# Editing a minibinder against a Mesoflavibacter DUF6678 protein

The starting design was a helical minibinder of 82 residues, modelled against a DUF6678 family protein from Mesoflavibacter, or possibly one domain of it.

Target: MIQKKVVETLVDIINEFKCDVRLHWDCDTKIEVSQWDKWAIIPSDSYLELPSVGPVNISSCKVLEIKTKKTIVIGRLIEPKVIDYSEEIKELLFSNGIDFDFFNSIIKVKIH

Starting design: NPNSASTEEEMREEFEELYRRAVEAGYMPGTVIFLLIRAKVALGSSEEAVVSFLSKLYSSKNYLNFMRDTYREVLRKYRAAQ

The two are predicted to dock like this:
Amino acid sequence: MIQKKVVETLVDIINEFKCDVRLHWDCDTKIEVSQWDKWAIIPSDSYLELPSVGPVNISSCKVLEIKTKKTIVIGRLIEPKVIDYSEEIKELLFSNGIDFDFFNSIIKVKIH
Amino acid sequence: NPNSASTEEEMREEFEELYRRAVEAGYMPGTVIFLLIRAKVALGSSEEAVVSFLSKLYSSKNYLNFMRDTYREVLRKYRAAQ
């Protein structure tokens, strides 16, 4: 129940900011790690879905990493734009009572 | 009864149309699988029939677990709403 609310908040953040995310989840006796994805949804009450891995039971999710900076390529001869969402994302996590670690522009949220 | 069970070809056509619309709306296969399961539960299709079809398209452990869990959850909710 509490973990489901955490995952719902994380999905809302991912959808709002379109930041790169990476999931660590328990598969049998091993921790699997996704590719970096830009999108996540909840296809049903008990599942989190990412493009690179498909649906994963929320009860198996361990950590979600969020890259807080986005690089937007404007053109071949133009420096890319960097947008930093770290303060906005941290405030959303804090206001929802979600603990996180922040290092090298990556937020890590422990789910289980 | 032509409306009591979906053939594999009918399920494929329905899945492809749902998938096309879902991709346009920014969803992933899990959402399409959920929508198909909901429709087929309402029509009385069995878990075996629906999962057998879907597993031909998505056969990983994650997808198979999701299909069975979702069918059972949808069926439970459908029965509770009757």
């Amino acid at each position: 129940m509490i973990q489901k609310k955490v995952v719902e908040t994380l999905v809302d953040i991912i959808n709002e900011f379109k930041c790169d995310v990476r999931l660590h989840w328990d598969c049998d006796t091993k921790i699997e790690v996704s590719q970096w994805d830009k999108w996540a949804i909840i296809p049903s009450d008990s599942y989190l879905e990412l493009p690179s891995v498909g649906p994963v039971n929320i009860s198996s999710c361990k950590v979600l990493e969020i890259k807080t900076k986005k690089t937007i390529v404007i053109g071949r001869l133009i420096e890319p734009k960097v947008i930093d969402y770290s303060e906005e994302i941290k405030e959303l996590l804090f206001s929802n009572g979600i603990d996180f670690d922040f290092f090298n522009s990556i937020i890590k949220v422990k789910i289980h | 009864n032509p409306n009591s069970a979906s053939t594999e070809e009918e399920m494929r056509e329905e899945f492809e149309e749902l998938y096309r619309r879902a991709v346009e709306a920014g969803y992933m296969p899990g959402t399409v699988i959920f929508l198909l399961i909901r429709a087929k539960v309402a029509l009385g299709s069995s878990e075996e029939a629906v999962v057998s079809f879907l597993s031909k398209l998505y056969s990983s452990k994650n997808y198979l677990n999701f299909m069975r869990d979702t069918y059972r959850e949808v069926l439970r909710k459908y029965r509770a709403a009757q």

All structures and effects described here came from a prediction model, and real binding may differ.

The binder's loop residue M28 lay among the target's W39, A40, I41, E49, L50 and P51. In binder helix 2, the G30 backbone hydrogen-bonded to target E49, and F34 rested against target S44.

Helix 4 supplied the rest. Its N62 hydrogen-bonded to the target's V53 backbone, Y63 covered target G54 and P55, F66 met target P43, Y47 and P55, and D69 hydrogen-bonded to target Y47. Binder K61 and K77 formed salt bridges with target D28 and D45 respectively, while binder E73 sat near D45, an acid beside an acid.

Each candidate was built from and compared with the template, the best design so far.

## G30L/T31I

G30L/T31I was predicted to be very harmful. At the start of binder helix 2, G30 had bonded to target E49 through its backbone, while T31 only grazed target I41, P43 and E49. The candidate could not be placed reliably. Glycine lets a backbone approach closely, so leucine may have crowded the site, though T31I could have contributed.

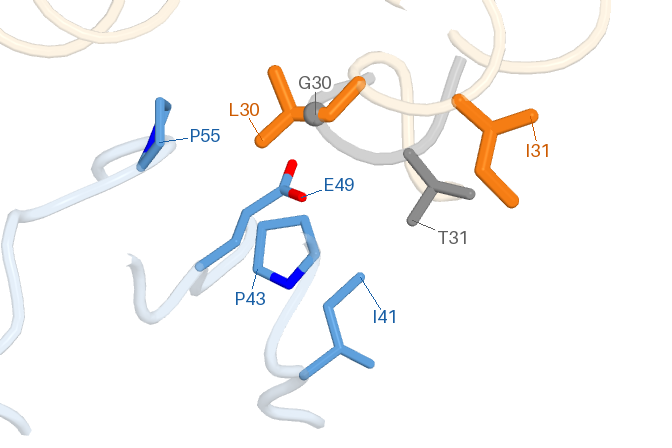
G30L/T31I near target I41, P43, E49 and P55, with old side chains gray, new ones orange and target residues blue. Throughout, dashed lines are the polar contacts of just the one model drawn; the text goes by what most predictions agree on, which may be fewer bonds.

## Y27F/N65H/F66Y

Predicted affinity decreased sharply with Y27F/N65H/F66Y, and the binding mode became uncertain. The binder's Y27 (loop) and N65 (helix 4) had been marginal contacts, whereas F66 lay against target P43, Y47 and P55. Tyrosine's hydroxyl may have suited that largely nonpolar patch poorly, but its effect was not isolated.

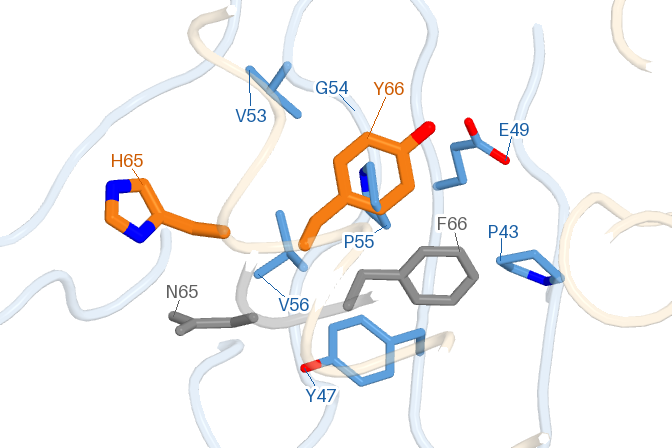
F66Y and N65H laid onto the earlier pose, near target P43, Y47 and P55.

## P29Y/G30V/N62W

The combination P29Y/G30V/N62W was predicted to do great harm. Binder P29, in helix 2, had only brushed target E49, but G30 and N62 each made a hydrogen bond. No dependable complex emerged. Branched valine could have obstructed the close approach at 30, and tryptophan lacks the amide that N62 offered the target's V53 backbone.

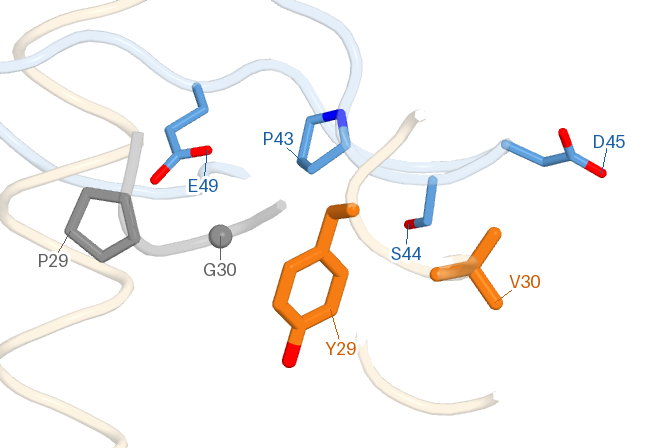
G30V and P29Y laid onto the earlier pose, near target P43, S44, D45 and E49.

## K61R/D69Q/E73D

With K61R/D69Q/E73D, all in binder helix 4, predicted affinity decreased. R61 kept the salt bridge to target D28 and also reached target C27. The shorter D73 withdrew from the like-charged target D45. Q69, however, gave up the hydrogen bond and packing with target Y47 and touched target N57 instead. That loss plausibly outweighed any gains.

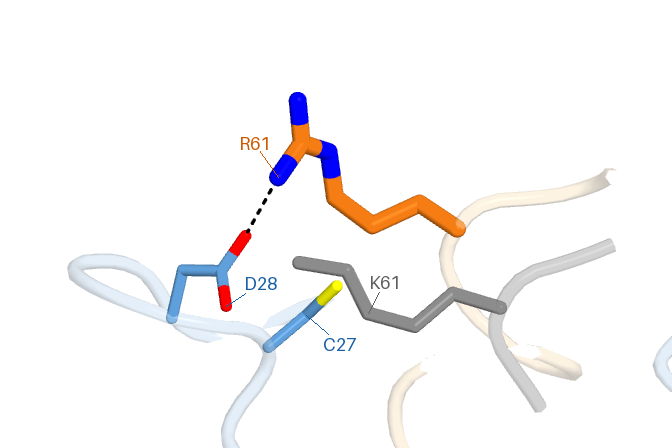
K61R beside target C27 and D28.

## M28F/N65G

A large decrease in predicted affinity followed M28F/N65G. The binder's flexible M28 had fitted among target W39, I41, L50 and their neighbours, where a rigid ring might not. Glycine at 65, a position that had just skimmed target Y47, could also have weakened helix 4. The model found no convincing placement to distinguish these ideas.

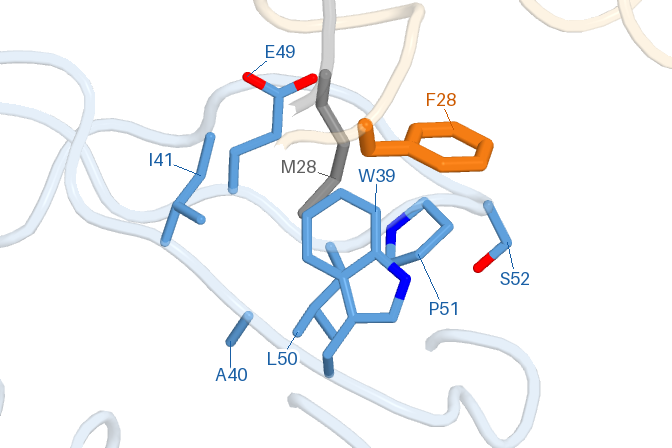
M28F among target W39, I41, E49, L50 and P51.

## D69E/E73P

D69E/E73P was predicted to be severely harmful, leaving the pose unresolved. Glutamate kept the charge of binder D69, but its extra length may have spoiled the hydrogen bond to target Y47. Proline removed an acid near target D45, yet it lacks a backbone NH and probably disrupted helix 4.

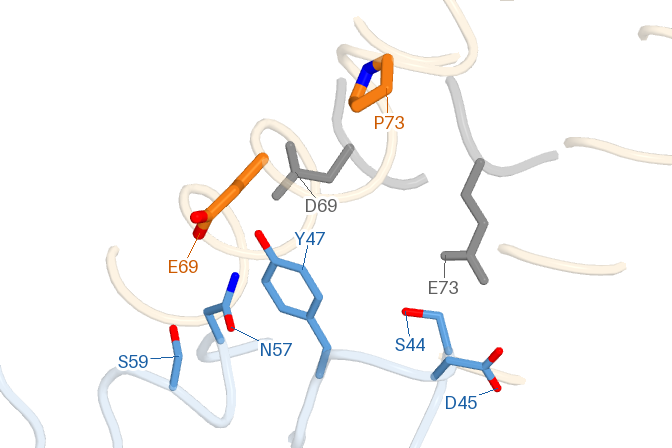
D69E and E73P laid onto the earlier pose, near target D45, Y47 and N57.

## M28Y/N62W

Predicted affinity fell steeply for M28Y/N62W. Aromatic side chains replaced both the binder methionine beside target W39 and I41 and the asparagine bonded to the target's V53 backbone. The resulting pose was unreliable. Excess bulk at either site could explain this, and both positions had already featured in poor candidates.

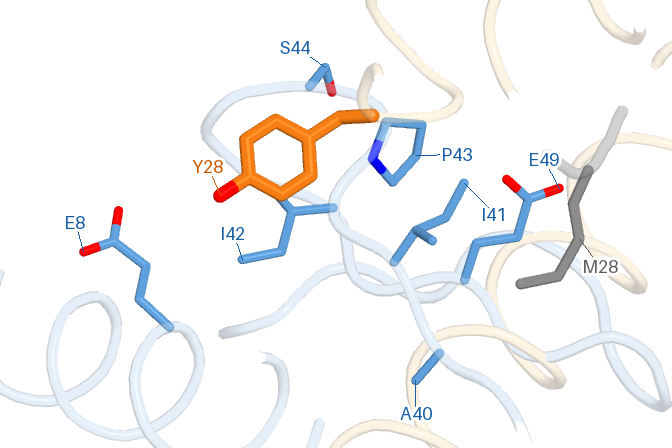
M28Y laid onto the earlier pose, near target A40, I41, P43 and E49.

## M28Q/K61Q/E73F

The edits M28Q/K61Q/E73F were predicted to be highly harmful, and no trustworthy arrangement was found. Glutamine resembles methionine in length but brought a polar amide to the binder loop's mostly nonpolar contact. In helix 4, Q61 could not form a salt bridge with target D28. Removing the acid at 73, near target D45, did not rescue the candidate.

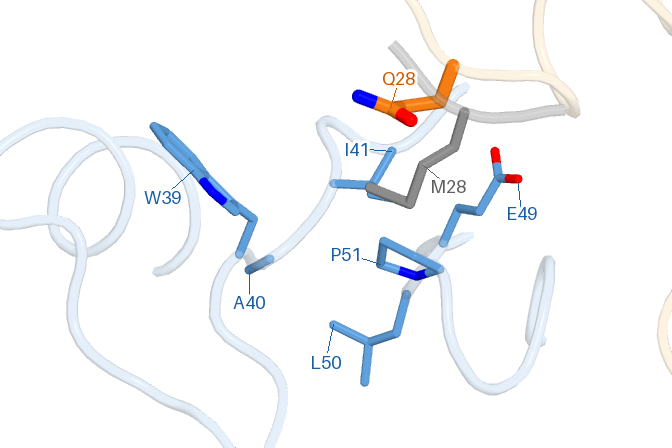
M28Q among target W39, I41, E49, L50 and P51.

## G26D/F34H/K61M

G26D/F34H/K61M greatly decreased predicted affinity. The binder's G26, at the fringe of target W39, may have given its loop useful flexibility. Histidine offered target S44 a smaller, more polar ring than F34, and methionine removed the charge paired with target D28. With the docking in doubt, none could be singled out.

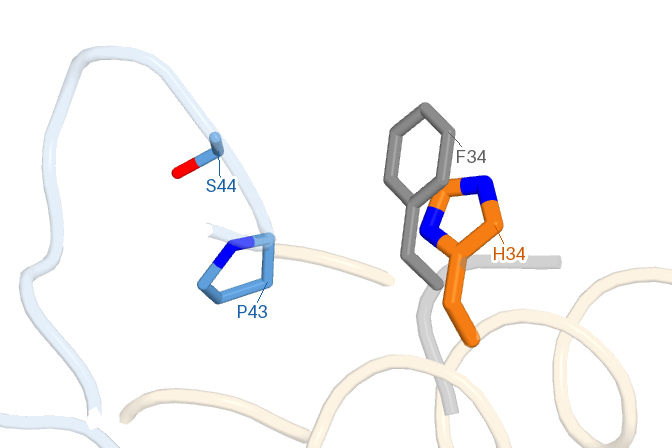
F34H beside target P43 and S44.

## G30N/E73M

For G30N/E73M, the prediction was again of serious harm. Methionine should have eased repulsion between helix 4 and target D45, so suspicion fell on asparagine, which added bulk where the binder backbone met target E49. This remained an inference, as the candidate had no well-defined pose.

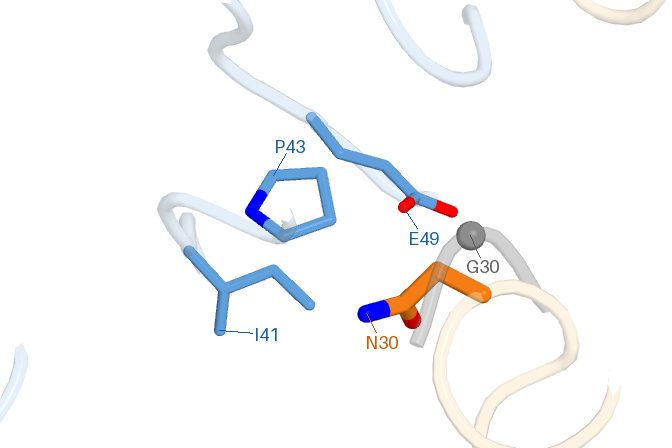
G30N near target I41, P43 and E49.

## M28L/K56R

M28L/K56R was predicted to be helpful and became the template. In the binder loop, L28 retained methionine's contacts with target W39, I41, E49, L50 and P51, losing only A40. Leucine is nonpolar, less flexible than methionine and smaller than the aromatics tried, so it may have fitted more economically. Position 56, in helix 3, stayed clear of the target, although an indirect benefit from arginine could not be excluded.

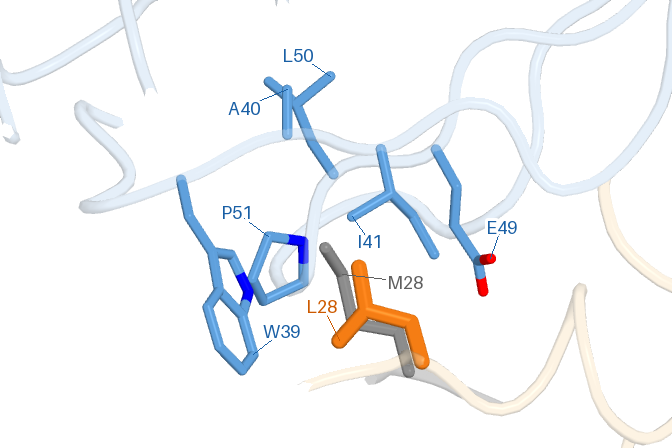
M28L among target W39, A40, I41, E49, L50 and P51.

## L36V/K77E

Relative to the new template, L36V/K77E decreased predicted affinity greatly. The charge reversal in helix 4 turned a salt bridge with target D45 into a likely repulsion, and a new backbone hydrogen bond between binder N65 and target Y47 did not compensate. Position 36, in helix 2, made no lasting target contact, but valine may have disturbed the binder's fold.

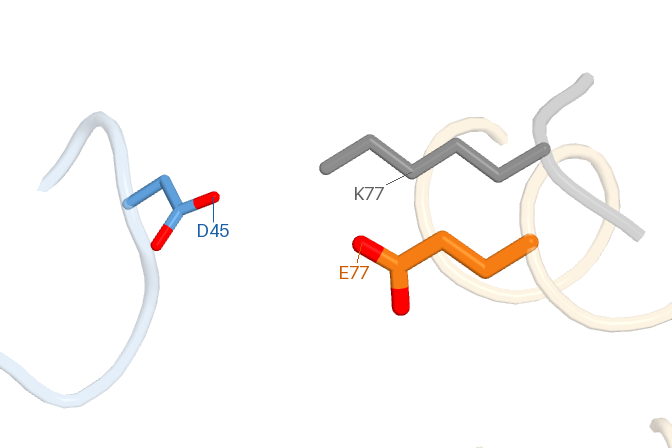
K77E beside target D45.

## V23K/E24K/F34Y

Predicted affinity increased with V23K/E24K/F34Y, and these edits joined the template. Binder Y34 rested against target S44 as phenylalanine had, with no new hydrogen bond evident. Neither 23 nor 24, in helix 1, engaged the target before or after. The lysines might have complemented this acidic target surface from a distance, but the contacts did not explain the gain.

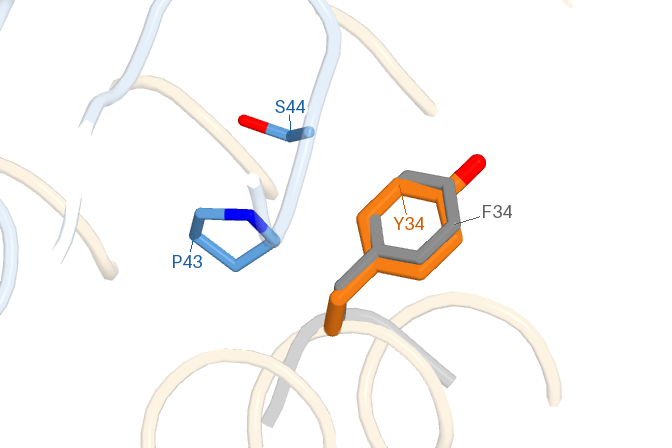
F34Y beside target P43 and S44.

## G30A/S52A

G30A/S52A was predicted to be harmful. Binder A30 kept the backbone hydrogen bond to target E49 and added packing against target P43, E49 and P55. Binder N62 also gained contact with P55, and E73 moved away from target D45, while position 52 in helix 3 remained outside the interface. These changes looked favorable, but even a methyl group at 30 may have forced an awkward adjustment.

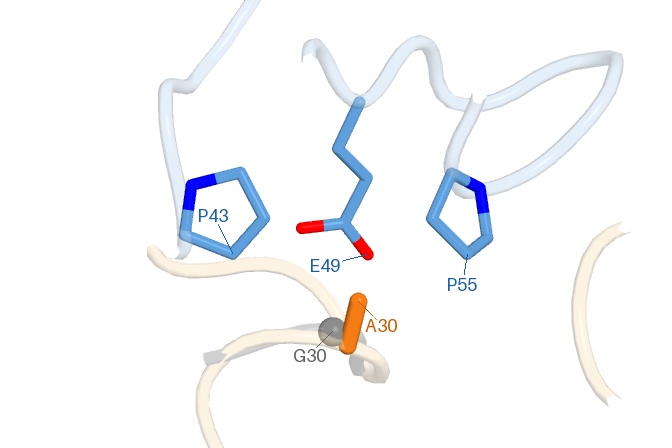
G30A near target P43, E49 and P55.

## L28N/G30A

L28N/G30A brought a large decrease in predicted affinity. The binder's N28 still touched target W39 and I41 but lost E49, L50 and P51, and Y34 parted from target S44. A30 kept its hydrogen bond and made the same added contacts as before. The greater harm here suggested that a short, polar side chain filled the site at 28 poorly.

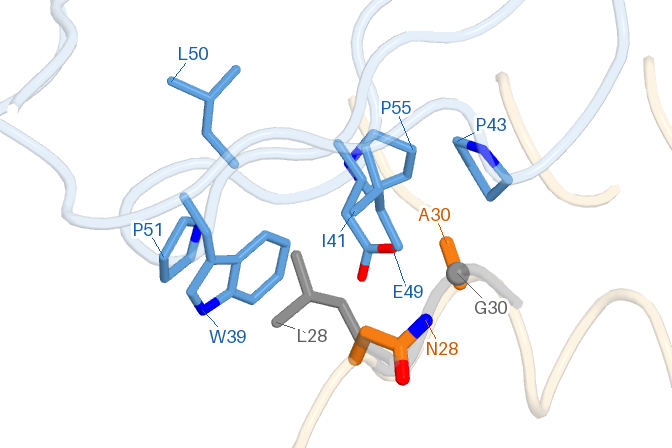
L28N and G30A near target W39, I41, E49, L50 and P51.

## L36V/R38L

The helix 2 pair L36V/R38L was predicted to be strongly harmful. Neither position held a contact with the target before or after, yet binder N62 lost its hydrogen bond to the target's V53 backbone. A shift in the binder's helices could account for that. Both candidates containing L36V fared very badly, so the earlier harm could not be assigned to K77E alone.

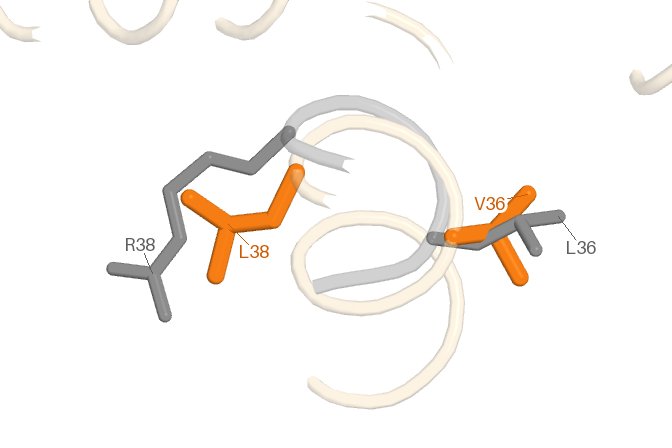
L36V and R38L, with no target residue close enough to draw.

## S4A/G30A

Predicted affinity decreased with S4A/G30A. Binder position 4, in helix 1, lay away from the interface. A30 again kept its bond to target E49 and pressed against target P43 and P55. Every candidate with a side chain at 30 had scored below its template, consistent with a tight space, although each carried other edits.

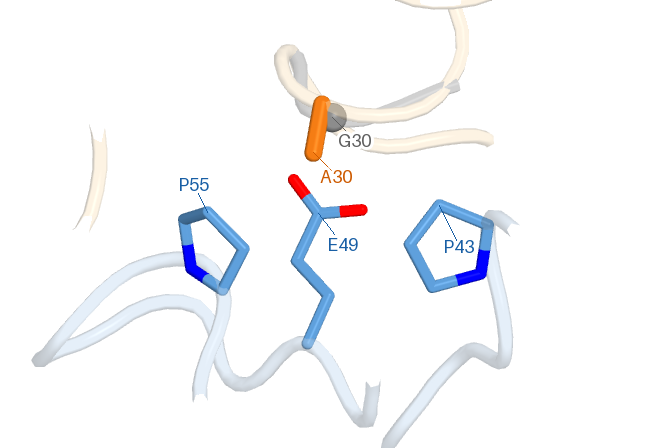
G30A beside target P43, E49 and P55.

## S4A/A49E

S4A/A49E was predicted to be harmful. Neither binder position, in helices 1 and 3 respectively, made a persistent target contact, and binder E73 even gained a hydrogen bond to the target's D45 backbone. The contacts did not explain the decline. If S4A was responsible, it may also have contributed to the preceding result.

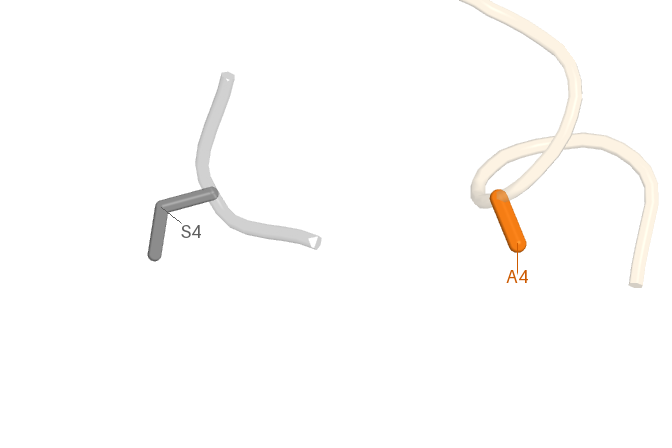
S4A, with the old binder laid onto the new pose and no target residue close enough to draw.

## The final design

The best design carried M28L/K56R and V23K/E24K/F34Y. Its predicted affinity was far above that of the start, and its interface was modelled with confidence.

Final design: NPNSASTEEEMREEFEELYRRAKKAGYLPGTVIYLLIRAKVALGSSEEAVVSFLSRLYSSKNYLNFMRDTYREVLRKYRAAQ

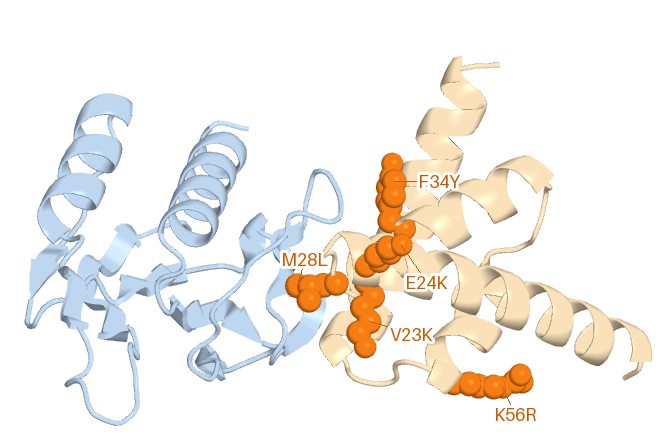
The final complex, with the target pale blue, the binder pale orange and side chains that differ from the start as orange spheres.

## What this target wants from a binder

The predictions favored a medium-sized, nonpolar side chain at binder position 28, with leucine against target W39, I41, L50 and P51. They favored glycine at 30, its backbone bonded to target E49, and phenylalanine or tyrosine at 34 beside target S44.

Along helix 4, they favored keeping N62 for the target's V53 backbone, aromatic Y63 and F66 over target P55, and the short acid D69 for target Y47. Positive side chains at 61 and 77 complemented target D28 and D45. Binder E73 remained despite its like-charged neighbour, since no candidate replacing it improved.

The predictions argued against aromatic or polar residues at 28, any side chain at 30, tryptophan at 62, an acid at 77, proline within helix 4 and valine at 36. Because edits always came in groups, these preferences are inferences, best supported where several candidates agreed.